# Nanobody variants against a Chloroflexota VapC toxin

The target is a type II toxin-antitoxin system VapC family toxin from a Chloroflexota bacterium.

Target sequence: MPTILVDTWAWLALNYKGDQDYQRAQMANRELLEQNYNYVTTNFVLDETYTLLRRRAYAQRSIEFGREIQQVISMGGLELLTITPDIEQDAWRIFEKYHDLSGLSYTDCTSFAVMHLLKIQEVFSNDKHFTVMGFTRRPF

Starting nanobody, numbered sequentially rather than by an antibody scheme: EVQLVESGGGLVQAGESLRLSCAASGSSSNIELMGWYRQPPGKQREGVAAISEIGLTFYAESVKGRFAISKANAKNTVYLQMNSLRPEDTAVYYCKVLHGDKTYWGQGTQVTVSS

Structure prediction before any mutation:
């Protein structure tokens, strides 16, 4: 089964029904799941997502999303990858190496490190930093 | 409190289709997860399919490609289209709903697939 990393962009876009990106994200989600993609995400991505949902929406929405995601993980619909100290060390090297890329977050670097380690080529995101790093963005 | 109304079970021959539905009422907010579990004769209840509020889906390996889950958000209703039914799909099918920190179960509907 093909594997895709789900980035913060996708989680946010799936949650904002009135957003221009909502329809695109929902269509991409449907297509990827119909193609039997195995979804993975990281605890750092979820940390960032919970924080941003709280800022952009009411705290209740972030709590609802958290409950939803935990249930989906428990049923096997999403794999949660834990960022280990070894992965953080690799992420820091990436963060230092690309210090001149505007807007590159440390969370992105942890995702790059995980994707390299596990040989994951595809990401559910509109963040162009993934393309710069040589990954394939879906649905873009 | 959430109330669940299930329908669509019955007796069919192998290779036929059924459509289950489950309507959830009594909630004014979004339902985080809706789905179906089943209990085959003499076995424990097992997950069949689920769909989350944001559209994530789960399917048991034994039903992938044959069953399709969908929902009508305006009605808080989940559907399970069961195609190419097999005798091993015989079970009591239960609707499951997660709302808030509570889990709700339907009373179950019998699906029987004869060979």
């Amino acid at each position: 089964m093909p594997t895709i990393l789900v980035d913060t962009w996708a989680w946010l876009a799936l949650n904002y029904k009135g957003d221009q990106d909502y329809q695109r994200a929902q269509m991409a989600n449907r297509e990827l799941l119909e193609q039997n993609y195995n979804y993975v995400t990281t605890n750092f991505v979820l940390d960032e997502t919970y924080t941003l949902l709280r800022r952009r929406a009411y705290a209740q929405r972030s709590i609802e999303f958290g409950r939803e995601i935990q249930q989906v993980i428990s049923m096997g619909g999403l794999e949660l990858l834990t960022i280990t100290p070894d992965i953080e060390q690799d992420a820091w090297r990436i963060f230092e190496k690309y210090h001149d890329l505007s807007g590159l977050s440390y969370t992105d670097c942890t995702s790059f490190a995980v994707m390299h380690l596990l040989k994951i080529q595809e990401v559910f995101s509109n963040d162009k930093h993934f393309t710069v790093m040589g990954f394939t963005r879906r649905p873009f | 409190e959430v109330q669940l109304v299930e329908s669509g079970g019955g007796l069919v021959q192998a290779g036929e289709s059924l459509r289950l539905s489950c309507a959830a009422s009594g909630s004014s907010s979004n339902i985080e997860l809706m789905g179906w579990y089943r209990q085959p004769p003499g076995k424990q209840r097992e997950g069949v399919a689920a769909i989350s509020e944001i559209g994530l889906t789960f399917y048991a390996e034994s039903v992938k490609g044959r069953f399709a889950i969908s929902k009508a958000n305006a009605k808080n209703t989940v559907y399970l289209q069961m195609n190419s039914l097999r005798p091993e799909d015989t079970a009591v099918y239960y609707c499951k709903v997660l709302h808030g920190d509570k889990t709700y179960w339907g009373q179950g509907t019998q699906v029987t697939v004869s060979s």

All structures and effects on binding here are computed predictions, not measurements.

## Contacts across the CDR loops

It seems from the prediction that L33P + A50F binds far less strongly than the parent, the best design so far, which is initially the starting nanobody. The binder's L33 in CDR1 grazes target Q71, V72 and M75, while A50 in CDR2 rests against M75. The variant cannot be placed reliably on the target. Proline may distort the backbone, or phenylalanine may crowd M75, but the two effects cannot be separated.

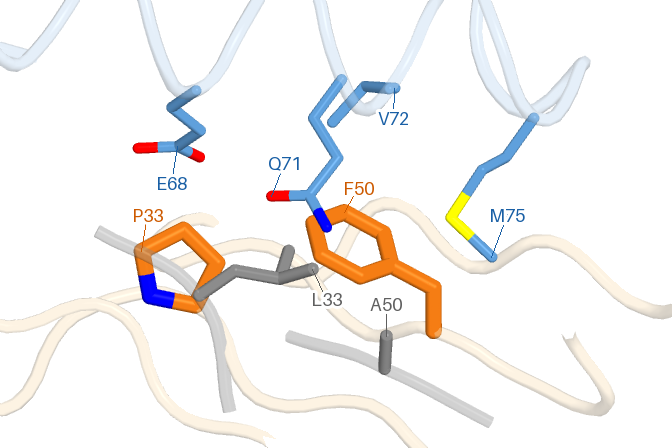
L33P + A50F near target E68, Q71, V72 and M75, with old side chains in gray, new ones in orange and target residues in blue. Only one of the repeated predictions is pictured each time, with dashes for its possible hydrogen bonds; only those that persist from model to model count as bonds in the text.

Under D101T, interaction with the target is expected to be essentially unaffected. In CDR3, threonine leans on target R67, which aspartate only brushed. Elsewhere, the binder's E53 gains a salt bridge to R61, while its S52 loses a hydrogen bond to E68. These and other shifts may cancel out, and the parent stays.

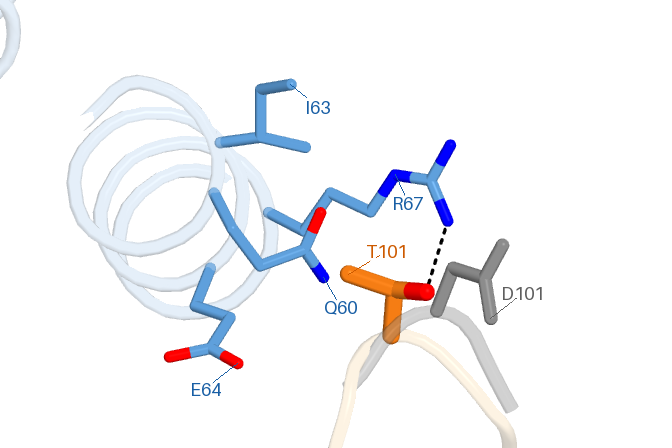
D101T near target Q60, I63, E64 and R67, with the old binder laid onto the new pose.

L56Q + G100H is likely a large setback, leaving no dependable model of the complex. In the parent, CDR2's L56 nestles against target W11, Y39 and V72, and CDR3's G100 skims R67. A polar amide plausibly suits that hydrophobic patch poorly, though added bulk at position 100 could also be responsible.

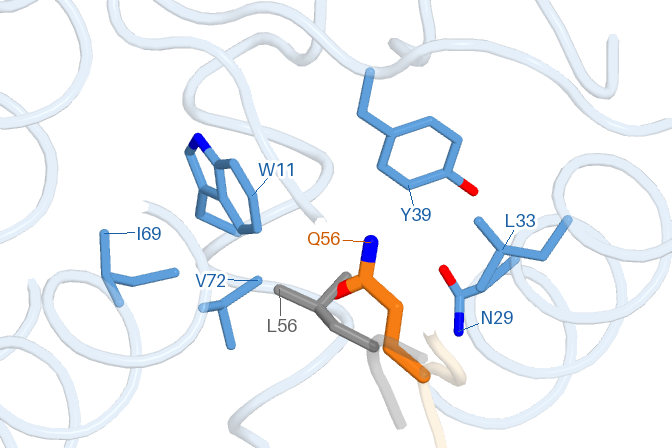
L56Q laid onto the earlier design's pose, among target W11, N29, L33, Y39, I69 and V72.

## CDR2 and the surface around it

For F58W, the computed call on binding is favorable. The binder's phenylalanine lies across target M75, G76 and G77, where the glycines leave backbone accessible to a flat ring. Tryptophan keeps these contacts and adds a hydrogen bond to the M75 backbone. Its indole NH, a donor that phenylalanine lacks, probably explains the gain. This variant becomes the parent.

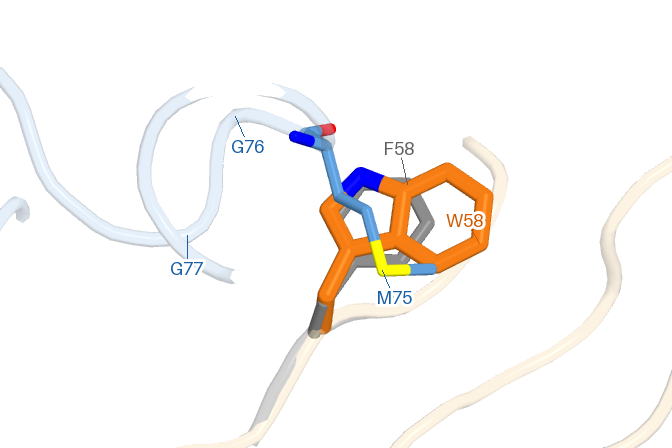
F58W beside target M75, G76 and G77.

E53Y + T57I is predicted to be a better binder than the parent. Position 53 gives up a salt bridge with target K17 and lays its new ring against R61, keeping its backbone hydrogen bond to E68. Isoleucine at 57 settles against the target's L33, which threonine scarcely reached. Tyrosine against arginine and isoleucine against leucine are both sensible pairings, so either could supply the benefit. Both are carried forward.

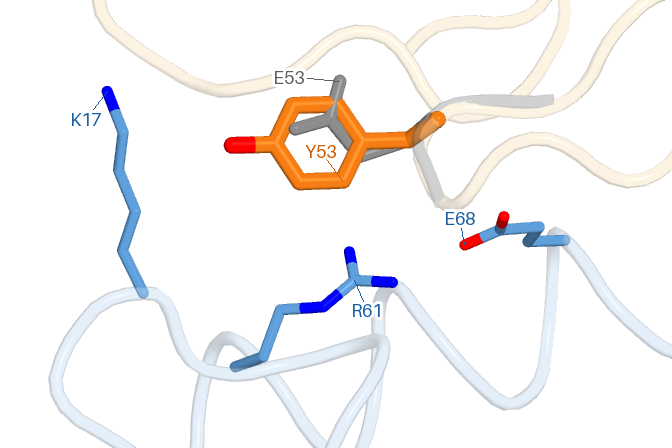
E53Y with target K17, R61 and E68.

As long as S52R is included, the binder is expected to underperform the parent badly. The binder's small S52 sits against target E68 and hydrogen bonds to it. With arginine, no credible bound arrangement emerges. Although its charge complements glutamate, the long side chain probably cannot fit where serine does.

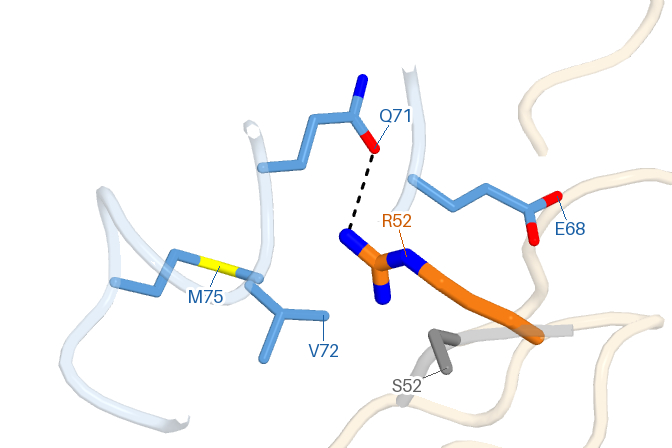
S52R near target E68, Q71, V72 and M75.

The G55N variant seems, as modelled, to bind about as strongly as the parent. The backbone hydrogen bond to target N29 survives, and asparagine adds one to Q26, while the binder's E32 stops resting on R67. The new bond may do little more than replace one to water. Glycine stays.

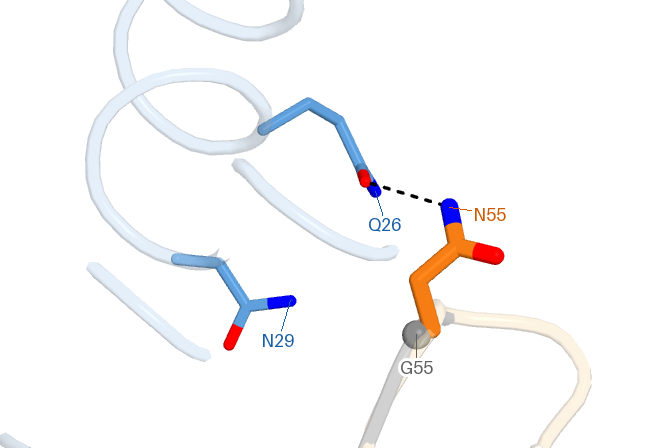
G55N with target Q26 and N29.

## The CDR1 edge and the W11 patch

Under E32D, interaction with the target is predicted to be disfavored. In the current parent, CDR1's E32 lies along target E64, R67 and E68 and forms a salt bridge with R67. Aspartate loses that bridge and only grazes the two glutamates. The charge is unchanged, so the shorter reach is the likely cause.

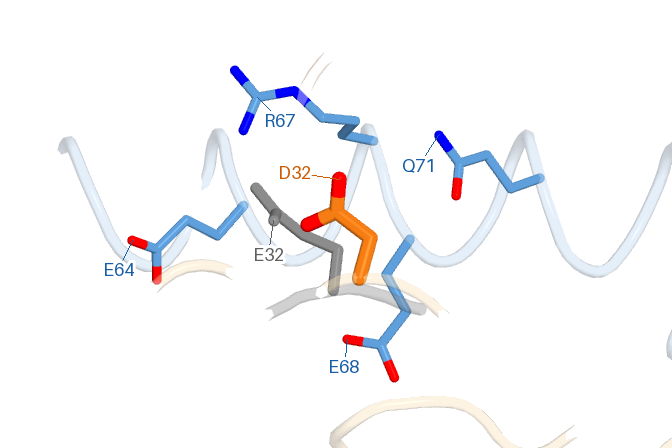
E32D among target E64, R67, E68 and Q71.

L56F is likely a major setback for binding. The binder's new ring still meets target W11, Y39 and V72 and also reaches N29, so lost contacts do not explain the result. Given the earlier variant containing glutamine, a reasonable inference is that this site needs leucine's size and shape as well as its hydrophobicity.

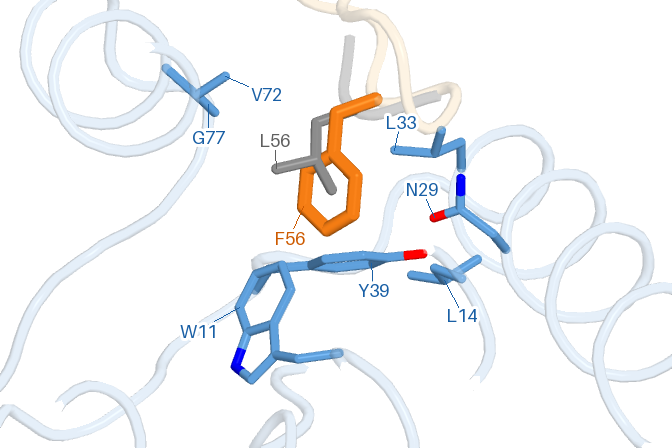
L56F among target W11, L14, N29, L33, Y39, V72 and G77.

The computed verdict on S29P is neutral. The binder's S29, in CDR1, has only glancing contact with target Q60 and E64, and proline makes no lasting contact at all. This position apparently contributes little, and the parent is retained.

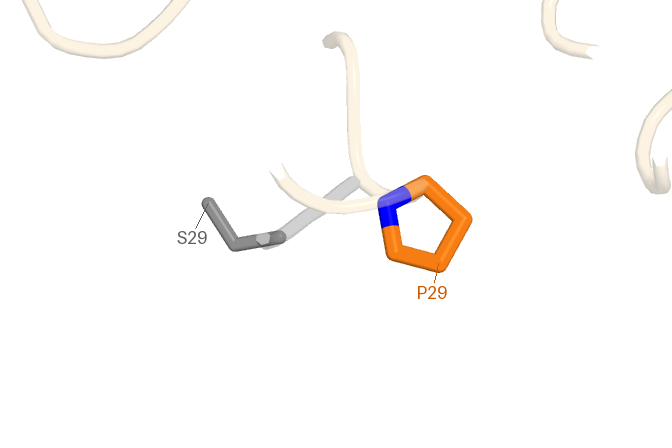
S29P with the old binder laid onto the new pose and no target residue close enough to be drawn.

N30S is modelled as about as good a binder as the parent. Asparagine in CDR1 rests against target E64, whereas serine hydrogen bonds to both R61 and E64. As at position 55, extra polar bonds bring no clear gain, perhaps because water competes for them. The replacement is not kept.

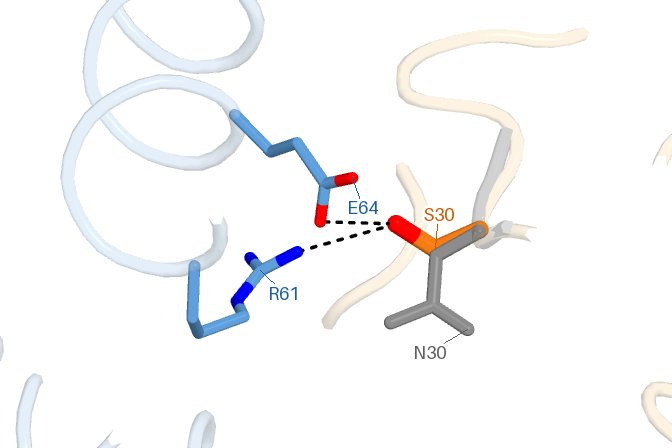
N30S with target R61 and E64.

With I54L included, the binder is expected to fall short of the parent. Both isomers sit among target W11, L14, N15, F65 and E68, with backbone hydrogen bonds to Q26 and E68. The binder's E32 loses its packing against R67, but that also happens in the neutral G55N variant. The contacts therefore leave the drop unexplained, though isoleucine's branching near the backbone may fit this largely hydrophobic pocket better.

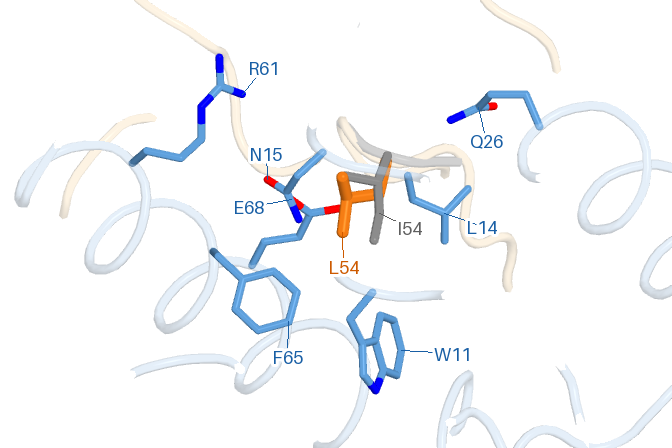
I54L among target W11, L14, N15, Q26, R61, F65 and E68.

## CDR3 and the M75 side

In the prediction, L98M seems to bind about as strongly as the parent. Methionine in CDR3 lies against target Q71 just as leucine does, and the binder's E32 again eases away from R67. One aliphatic side chain appears to serve as well as the other, and the parent is unchanged.

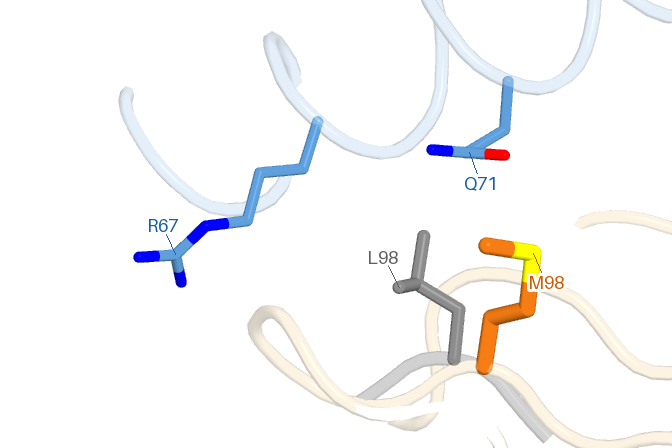
L98M near target R67 and Q71.

Under L98Y, interaction with the target is expected to be favored. Tyrosine keeps the contact with target Q71 and extends to R67, while the binder's framework residue Y37 comes to rest against M75. A broad ring can lie along arginine and glutamine side chains, which may be why it helps where methionine does not. This variant becomes the parent.

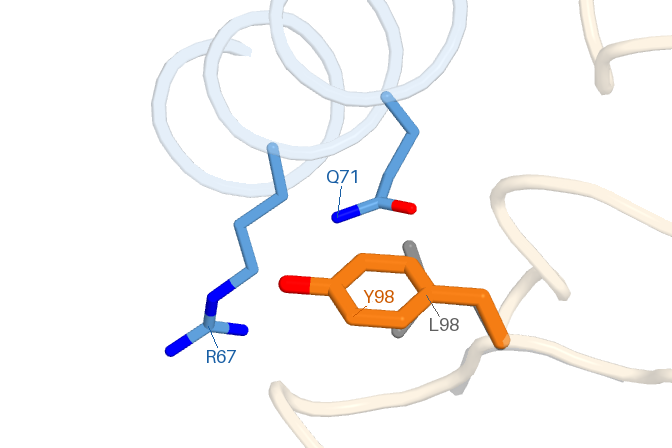
L98Y with target R67 and Q71.

L56M + W58Y is likely a setback for binding. Methionine retains leucine's contacts with target W11, Y39 and V72. Tyrosine still touches M75 but loses the hydrogen bond to its backbone and the contacts with G76 and G77, and the binder's Y37 also leaves M75. The losses point toward position 58, yet every variant altering L56 has fared worse, so methionine may share the blame. Neither replacement is kept.

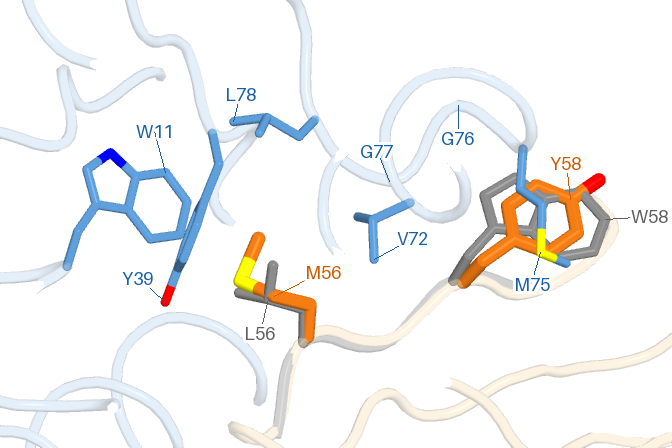
L56M + W58Y near target W11, Y39, V72, M75, G76, G77 and L78.

## The resulting interface

The best design overall carries E53Y + T57I + F58W + L98Y. It is predicted to bind far better than the starting nanobody, with a confidently modelled interface.

Final sequence: EVQLVESGGGLVQAGESLRLSCAASGSSSNIELMGWYRQPPGKQREGVAAISYIGLIWYAESVKGRFAISKANAKNTVYLQMNSLRPEDTAVYYCKVYHGDKTYWGQGTQVTVSS

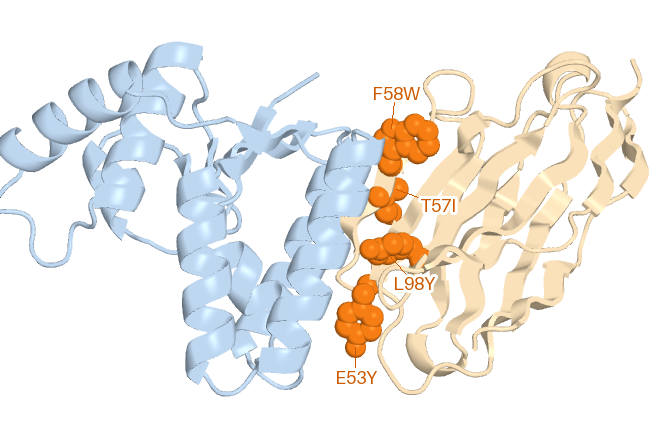
The final complex, with the target in pale blue, the binder in pale orange and side chains that differ from the start as orange spheres.

The predictions favor an interface carried mainly by CDR2, with closely fitted aliphatic side chains at its center: binder I54 against target W11, L14 and F65, and binder L56 against W11, Y39 and V72. Around these they favor aromatics, with W58 covering target M75 to G77 and donating a backbone hydrogen bond, and Y98 spanning R67 and Q71. Y53 against target R61 and I57 against target L33 are supported only as a pair. The binder's polar contacts appear to depend on length, with a small S52 beside E68 and a glutamate at 32 long enough to reach R67.

The predictions argue against arginine at 52, a shorter acid at 32, leucine at 54 and phenylalanine at 56. L33P + A50F, L56Q + G100H and L56M + W58Y are disfavored as pairs. Binder positions 29, 30, 55 and 101 tolerate the replacements tried, but the added hydrogen bonds at 30 and 55 bring no clear predicted gain.